# How a nanobody meets a Corallococcus zinc ribbon protein

The starting design is a 123-residue nanobody (VHH) that sets all three CDR loops against its target, a zinc ribbon domain-containing protein from Corallococcus.

Target sequence: MPPRRTYEEDAELTRYVLRYYQHLATDVERKAYRVSSIPHWDVVPAEGPLAHPLVRKWYGLDDLAVLAALEQGTEALLRRMRDRVLKEHADAVFIHRCPRCERIVETPKARQCLWCGHDWHARQG

Starting design: QVQLVETGGGLVQAGGSLRLSCVASGGTSSILLVGWFRQAPGKERDFVAGIFWGSGNTYYQDSVKGRFTISRDNAKNTVYLQMNSLKPEDTAVYYCKALRLSFGGEVTVSTVWGRGTLVTVSS

All structures and binding effects here are computed, not measured. Numbering runs sequentially along each chain, and residues belong to the binder unless marked as the target's.

In CDR1, Leu32 and Leu33 rest on target Leu67, and Leu32 also reaches target Leu61. In CDR2, Phe52 lies across target Asp62, Asp63 and Leu64, while Tyr59 meets that same leucine. In CDR3, Leu99 touches target Leu67 and Glu71, and this glutamate also makes a salt bridge with Lys97 and a hydrogen bond with Thr111. Phe103, Val107 and Val109 lean on target His40, Ile38 and Leu70, respectively.

Each mutant is built on and compared with the baseline, the best design so far.

## Mutant 1

Do p.Phe52His and p.Tyr59Leu make this nanobody a better binder? No, a worse one is predicted. Both original CDR2 rings lie against target Leu64. Smaller side chains may cover that leucine less well, but the mutant has no reliable pose, and neither swap can be blamed alone.

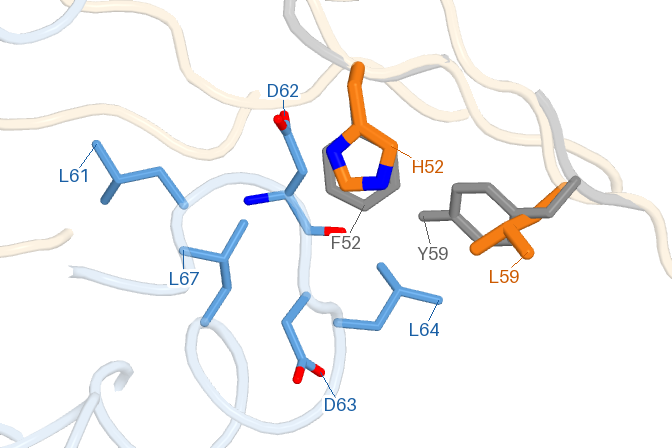
The p.Phe52His and p.Tyr59Leu swaps are overlaid on the baseline pose near target Asp62 and Leu64, with old side chains gray, new ones orange and target residues blue. Here and below, any dashes link polar atoms that lie close in one sampled model; the text follows the consensus of the predictions, so the two can differ.

## Mutant 2

Does p.Leu32Met impair binding to the target? Yes, predicted binding is impaired. Leu32 in CDR1 nestles against target Leu61 and Leu67. Methionine is also hydrophobic, so leucine's branched, less flexible shape may be what matters, although the new side chain's placement is uncertain.

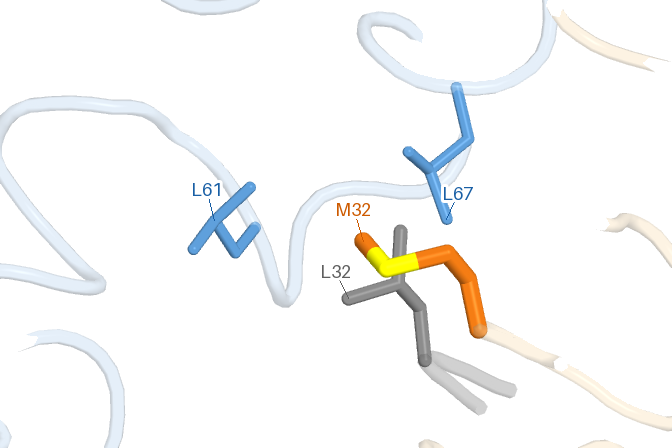
The p.Leu32Met swap appears with target Leu61 and Leu67.

## Mutant 3

Keep or toss, binding-wise: p.Ser30Asn, p.Leu32Phe and p.Tyr59Asn? Toss; modelled binding worsens. Ser30 has no steady partner, but Leu32 and Tyr59 both meet target leucines. Phenylalanine may crowd one site and asparagine leave the other uncovered, though no dependable structure confirms either idea.

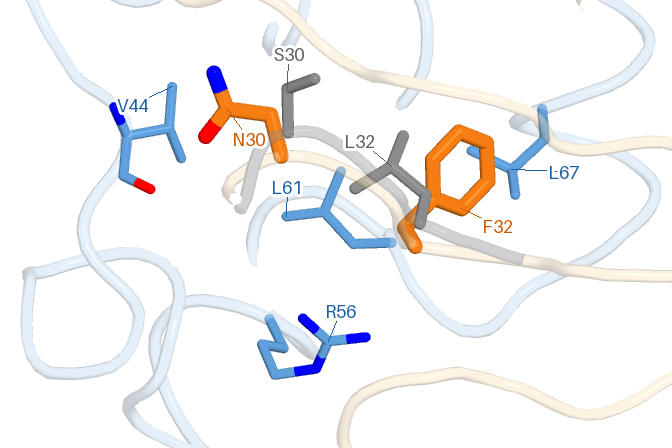
The p.Leu32Phe and p.Ser30Asn swaps are overlaid on the baseline pose near target Val44, Arg56, Leu61 and Leu67.

## Mutant 4

Does p.Phe52Tyr strengthen or weaken the complex? It is predicted to weaken it. The swap adds only a hydroxyl to the ring lying on target Asp62, Asp63 and Leu64. That group may lack room or a hydrogen-bond partner, but the mutant's contacts are unresolved.

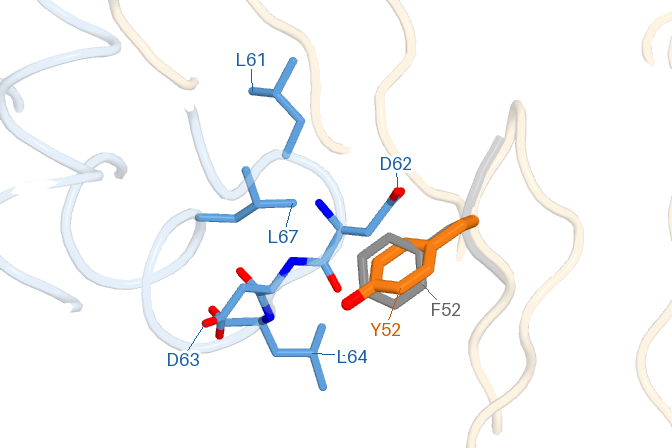
The p.Phe52Tyr swap is overlaid on the baseline pose beside target Asp62, Asp63 and Leu64.

## Mutant 5

What's the binding verdict on p.Phe52Lys with p.Leu101Ile? Unfavorable: weaker predicted binding. Leu101 in CDR3 only grazes target Val35 and Leu50, whereas Phe52 is well seated. Lysine might seem suited to target Asp62 and Asp63, yet no convincing pose emerges. Losing the flat ring plausibly costs more than the charge offers, though isoleucine may contribute.

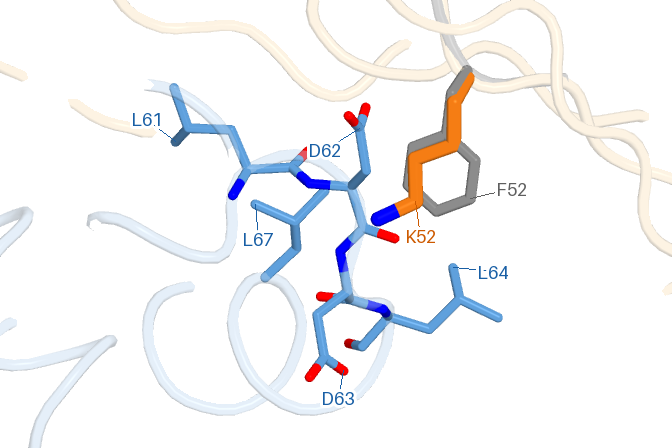
The p.Phe52Lys swap is overlaid on the baseline pose beside target Asp62, Asp63 and Leu64.

## Mutant 6

Do p.Leu33Ala and p.Leu99Lys make a better binder? Yes, the prediction says they do, and both enter the baseline. Ala33 gives up the contact with target Leu67. Lys99 keeps its own contact there and adds a salt bridge to target Glu71, which loses its bonds to Lys97 and Thr111.

Lysine seems to suit this spot because its hydrocarbon stem can lie on a leucine while its charged tip reaches an acid, though the swaps are not tested separately. Farther along CDR3, Glu106 now touches target Gly73 and hydrogen-bonds to the backbone of target Glu75, while Val107 meets target Ser36.

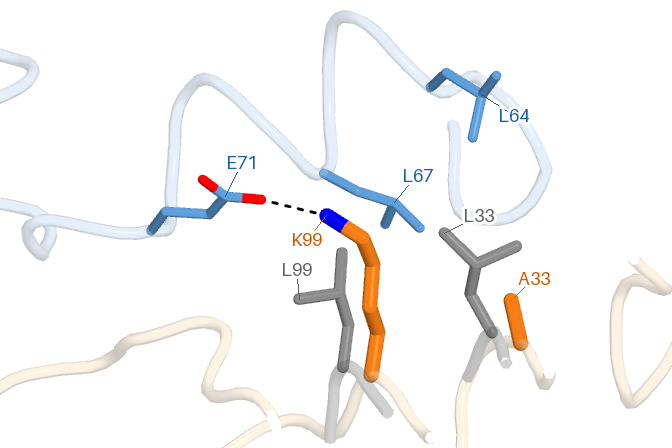
The p.Leu99Lys and p.Leu33Ala swaps appear with target Leu64, Leu67 and Glu71.

## Mutant 7

Do p.Ser29Asn and p.Val109Ile impair binding? Yes, computed binding is impaired. In CDR1, Asn29 only brushes target Pro45, where serine sits closely. In CDR3, Ile109 retains target Leu67 and Leu70 and reaches target Glu71, but loses valine's backbone-to-backbone hydrogen bond with target Leu70. The pose shifts, perhaps because the extra bulk pushes the backbones apart.

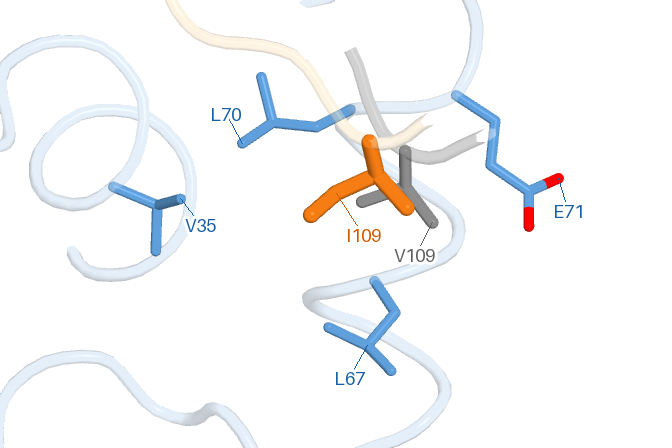
The p.Val109Ile swap appears with target Val35, Leu67, Leu70 and Glu71.

## Mutant 8

Keep or toss, binding-wise: p.Phe52Leu, p.Gly54Asn and p.Leu101Phe? Toss; predicted binding worsens greatly. In the baseline, Phe52 covers target Leu61, Asp62 and Leu64, while Gly54 and Leu101 skim the surface. Removing a seated ring while enlarging two marginal residues may spoil the fit, but without a trustworthy pose the cause stays open.

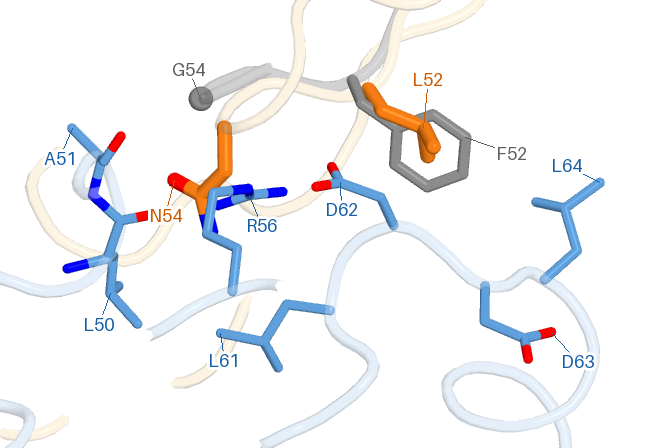
The p.Phe52Leu and p.Gly54Asn swaps are overlaid on the baseline pose near target Leu50, Arg56, Asp62 and Leu64.

## Mutant 9

Do p.Ser102Arg, p.Glu106Asp and p.Thr108Arg strengthen or weaken the complex? They strengthen it in the model, and all three CDR3 swaps carry forward. Asp106 keeps glutamate's contacts and adds packing and a backbone hydrogen bond at target Thr74. The shorter acid may fit this turn more snugly, despite sitting near the like charge of target Glu75.

Arg108 rests on target Gly73 as threonine does, position 102 still has no steady partner, and Leu32 lets go of target Leu61. The arginines might complement the acidic surface from a distance, so aspartate cannot take sole credit.

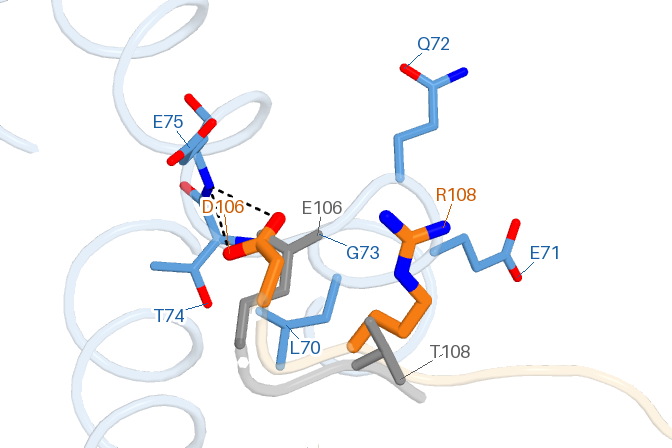
The p.Glu106Asp and p.Thr108Arg swaps appear with target Gly73, Thr74 and Glu75.

## Mutant 10

What's the binding verdict on p.Phe52Ser, p.Phe103Leu and p.Val107Ile? Unfavorable: much weaker predicted binding. Ser52 scarcely reaches target Asp62 and leaves target Leu61 and Leu64. The baseline's hydrogen bonds from Ser55 and Asn57 to target Asp62 vanish, as does Leu101's contact with target Val35.

Leu103 trades target His40 and Val43 for target Ile38, Trp41 and Val44, Ile107 adds target Val35, and CDR1 gains some packing. These gains apparently cannot offset the loosening of CDR2.

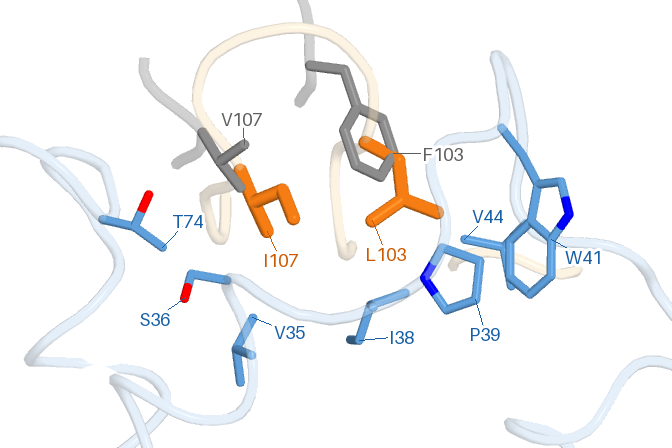
The p.Val107Ile and p.Phe103Leu swaps appear with target Val35, Ser36, Ile38, Trp41, Val44 and Thr74.

## Mutant 11

Does p.Trp53Phe make a better binder? No, it is expected to make a worse one. Trp53 in CDR2 only grazes target Ala46, and the smaller ring only grazes target Arg56. Such faint contacts do not explain the loss.

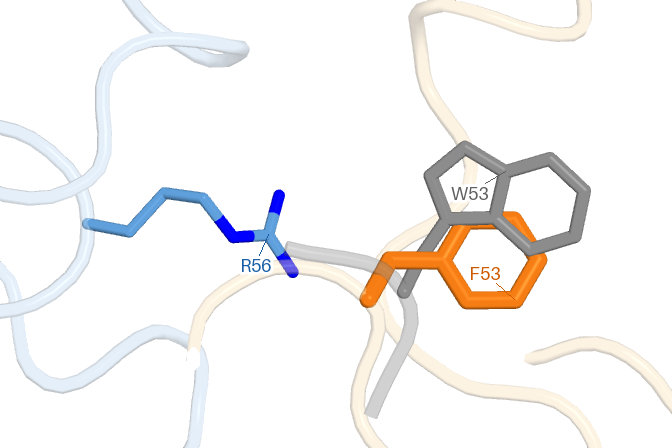
The p.Trp53Phe swap appears near target Arg56, with the baseline binder overlaid on the mutant's pose.

## Mutant 12

Do p.Leu101Gly and p.Val109Ala impair binding? Yes, modelled binding is severely impaired. Leu101 rests on target Val35 in this baseline, and Val109 on target Leu67 and Leu70. Trimming both probably strips hydrophobic support from CDR3, and glycine may loosen the loop, though the mutant cannot be placed reliably.

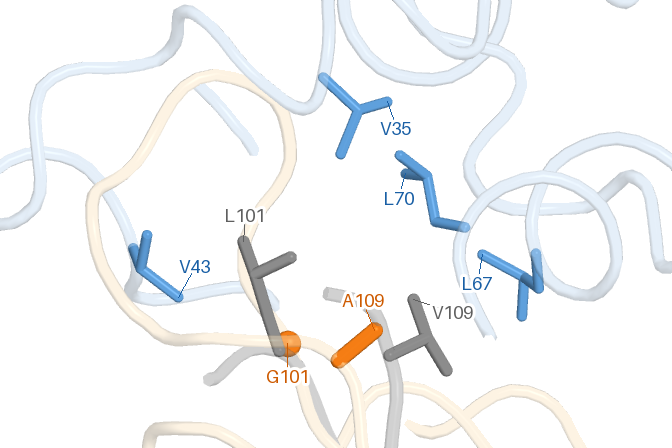
The p.Val109Ala and p.Leu101Gly swaps are overlaid on the baseline pose near target Val35, Val43, Leu67 and Leu70.

## Mutant 13

Keep or toss, binding-wise: p.Ser55Asp? Toss; predicted binding falls sharply. Ser55 in CDR2 touches target Arg56 and hydrogen-bonds to target Asp62. Aspartate replaces that donor with a negative charge beside the target's acid, and Asn57 loses its bond there too. Repulsion and lost hydrogen bonds likely outweigh Leu32's regained contact with target Leu61.

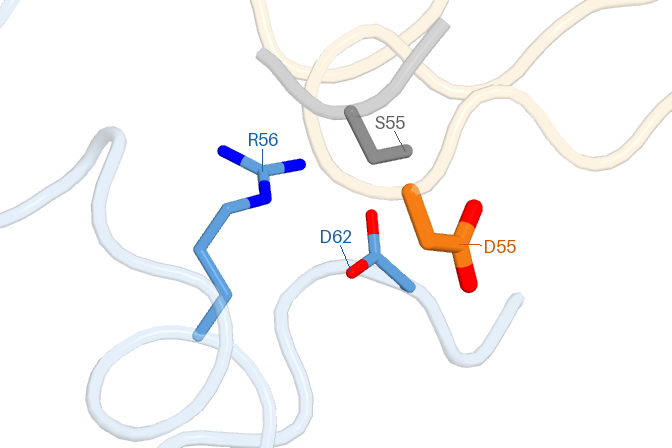
The p.Ser55Asp swap appears with target Arg56 and Asp62.

## Mutant 14

Do p.Val107Leu and p.Arg108Val strengthen or weaken the complex? They greatly weaken the modelled complex. Val107 sits on target Ser36 and hydrogen-bonds through its backbone to target Thr74, while Arg108 lies on target Gly73. Reshaping this stretch may disturb the backbone pairing, and the lost charge may matter too, but the new arrangement is uncertain.

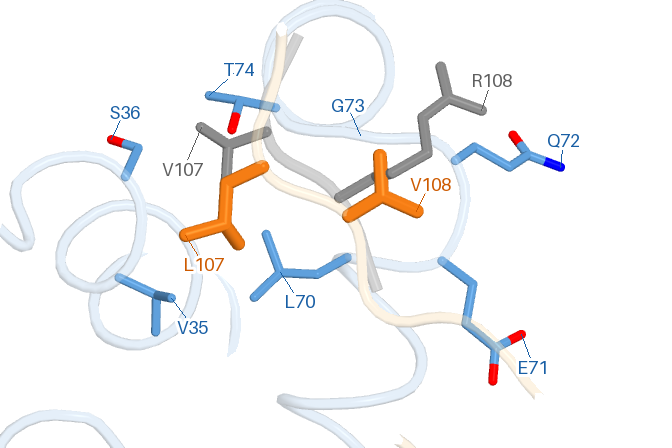
The p.Val107Leu and p.Arg108Val swaps appear with target Ser36, Gly73 and Thr74.

## Mutant 15

What's the binding verdict on p.Val109Trp? Unfavorable: far weaker computed binding. Valine fits against target Leu67 and Leu70 while its backbone bonds to the latter. Tryptophan yields no credible pose, and its double ring is probably too large for so close an approach.

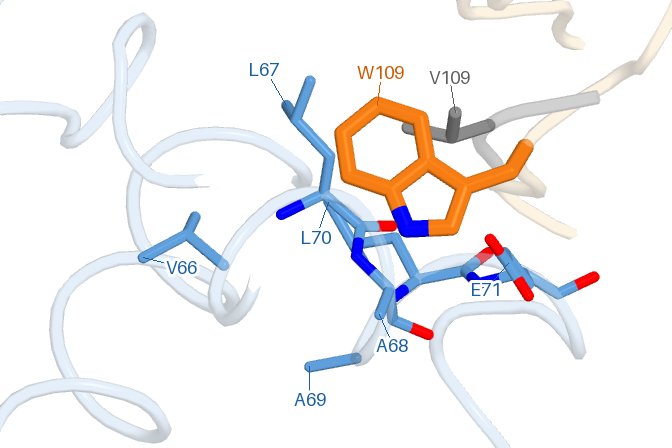
The p.Val109Trp swap is overlaid on the baseline pose near target Leu67, Leu70 and Glu71.

## Mutant 16

Does p.Ser110Glu make a better binder? Yes, it is predicted to, and it joins the baseline. Neither serine nor glutamate at this CDR3 position makes steady contact with the target, so the contacts leave the gain unexplained.

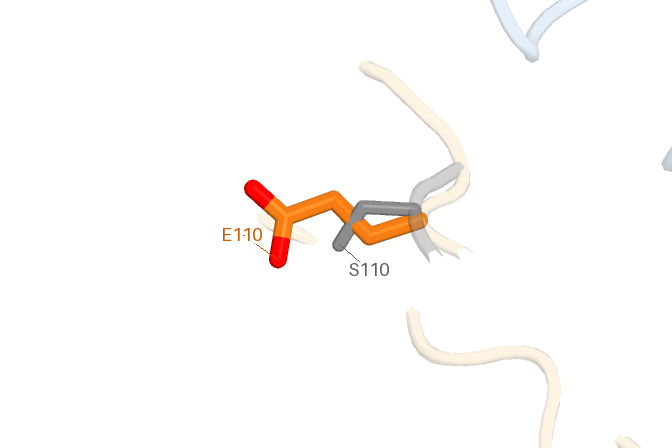
The p.Ser110Glu swap appears with no target residue close enough to draw.

## Mutant 17

Do p.Leu32Asn and p.Gly54Asn impair binding? Yes, predicted binding suffers badly. Leu32 lies on target Leu67, a poor partner for a polar amide. Gly54 skims target Ala46 and Arg56, and a side chain there might alter the CDR2 turn. With no settled pose, either could be responsible.

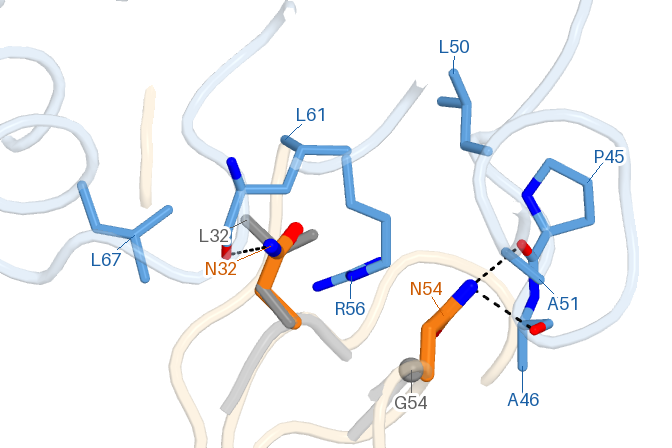
The p.Gly54Asn and p.Leu32Asn swaps appear with target Ala46, Arg56, Leu61 and Leu67.

## Mutant 18

Keep or toss, binding-wise: p.Gly54Tyr, p.Asp106Glu and p.Arg108Leu? Toss; computed binding worsens. Tyr54 gains packing on target Leu50, Ala51 and Arg56, but Phe52 loses target Leu61, and Ser55 and Asn57 lose their bonds to target Asp62. Glu106 keeps the hydrogen bonds to the target backbone, while Leu108 only brushes target Leu70 and Gly73. New packing, including some by Leu32 and Val109, seems a poor exchange for the established CDR2 contacts.

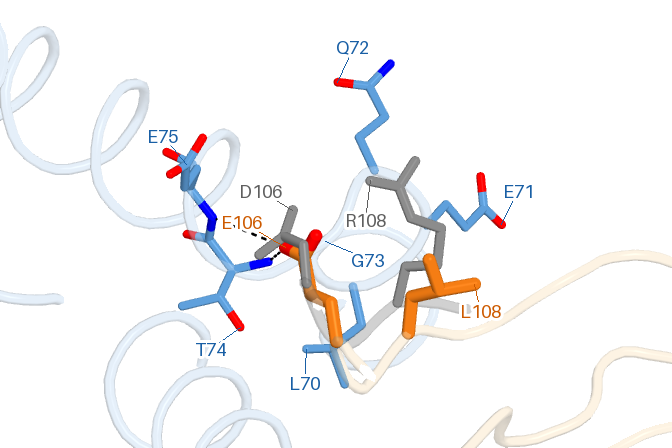
The p.Asp106Glu and p.Arg108Leu swaps appear with target Leu70, Gly73, Thr74 and Glu75.

## What this target wants from a binder

The best design is mutant 16, predicted to bind far better than the start and with a confidently modelled interface. It carries p.Leu33Ala, p.Leu99Lys, p.Ser102Arg, p.Glu106Asp, p.Thr108Arg and p.Ser110Glu.

Final design: QVQLVETGGGLVQAGGSLRLSCVASGGTSSILAVGWFRQAPGKERDFVAGIFWGSGNTYYQDSVKGRFTISRDNAKNTVYLQMNSLKPEDTAVYYCKAKRLRFGGDVRVETVWGRGTLVTVSS

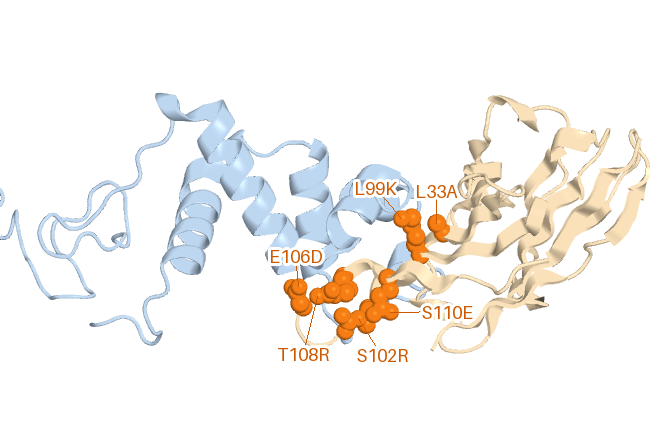
The whole final complex shows the target in pale blue and the binder in pale orange, with side chains that differ from the start as orange spheres.

The predictions favor closely fitted hydrophobic cover for target Leu61, Leu64, Leu67 and Leu70: leucine at binder position 32, phenylalanine at 52 and compact valine at 109. Tyr59, Leu101 and Phe103 add packing on target Leu64, Val35 and His40, respectively, though none is tested alone.

They also favor polar partners for the target's acids: Lys99 for target Glu71, and the neutral donors Ser55 and Asn57 for target Asp62. In CDR3, Asp106, Val107 and Arg108 follow the turn from target Gly73 to Glu75, held by hydrogen bonds to its backbone. Trp53 and Glu110 are preferred for reasons the contacts do not reveal.

The predictions disfavor an acid at binder position 55, extra bulk at 109, and even mild substitutions at 32 or 52. Combinations that replace Gly54 or Val107 also fare poorly, as do those that gain packing while giving up the CDR2 hydrogen bonds to target Asp62.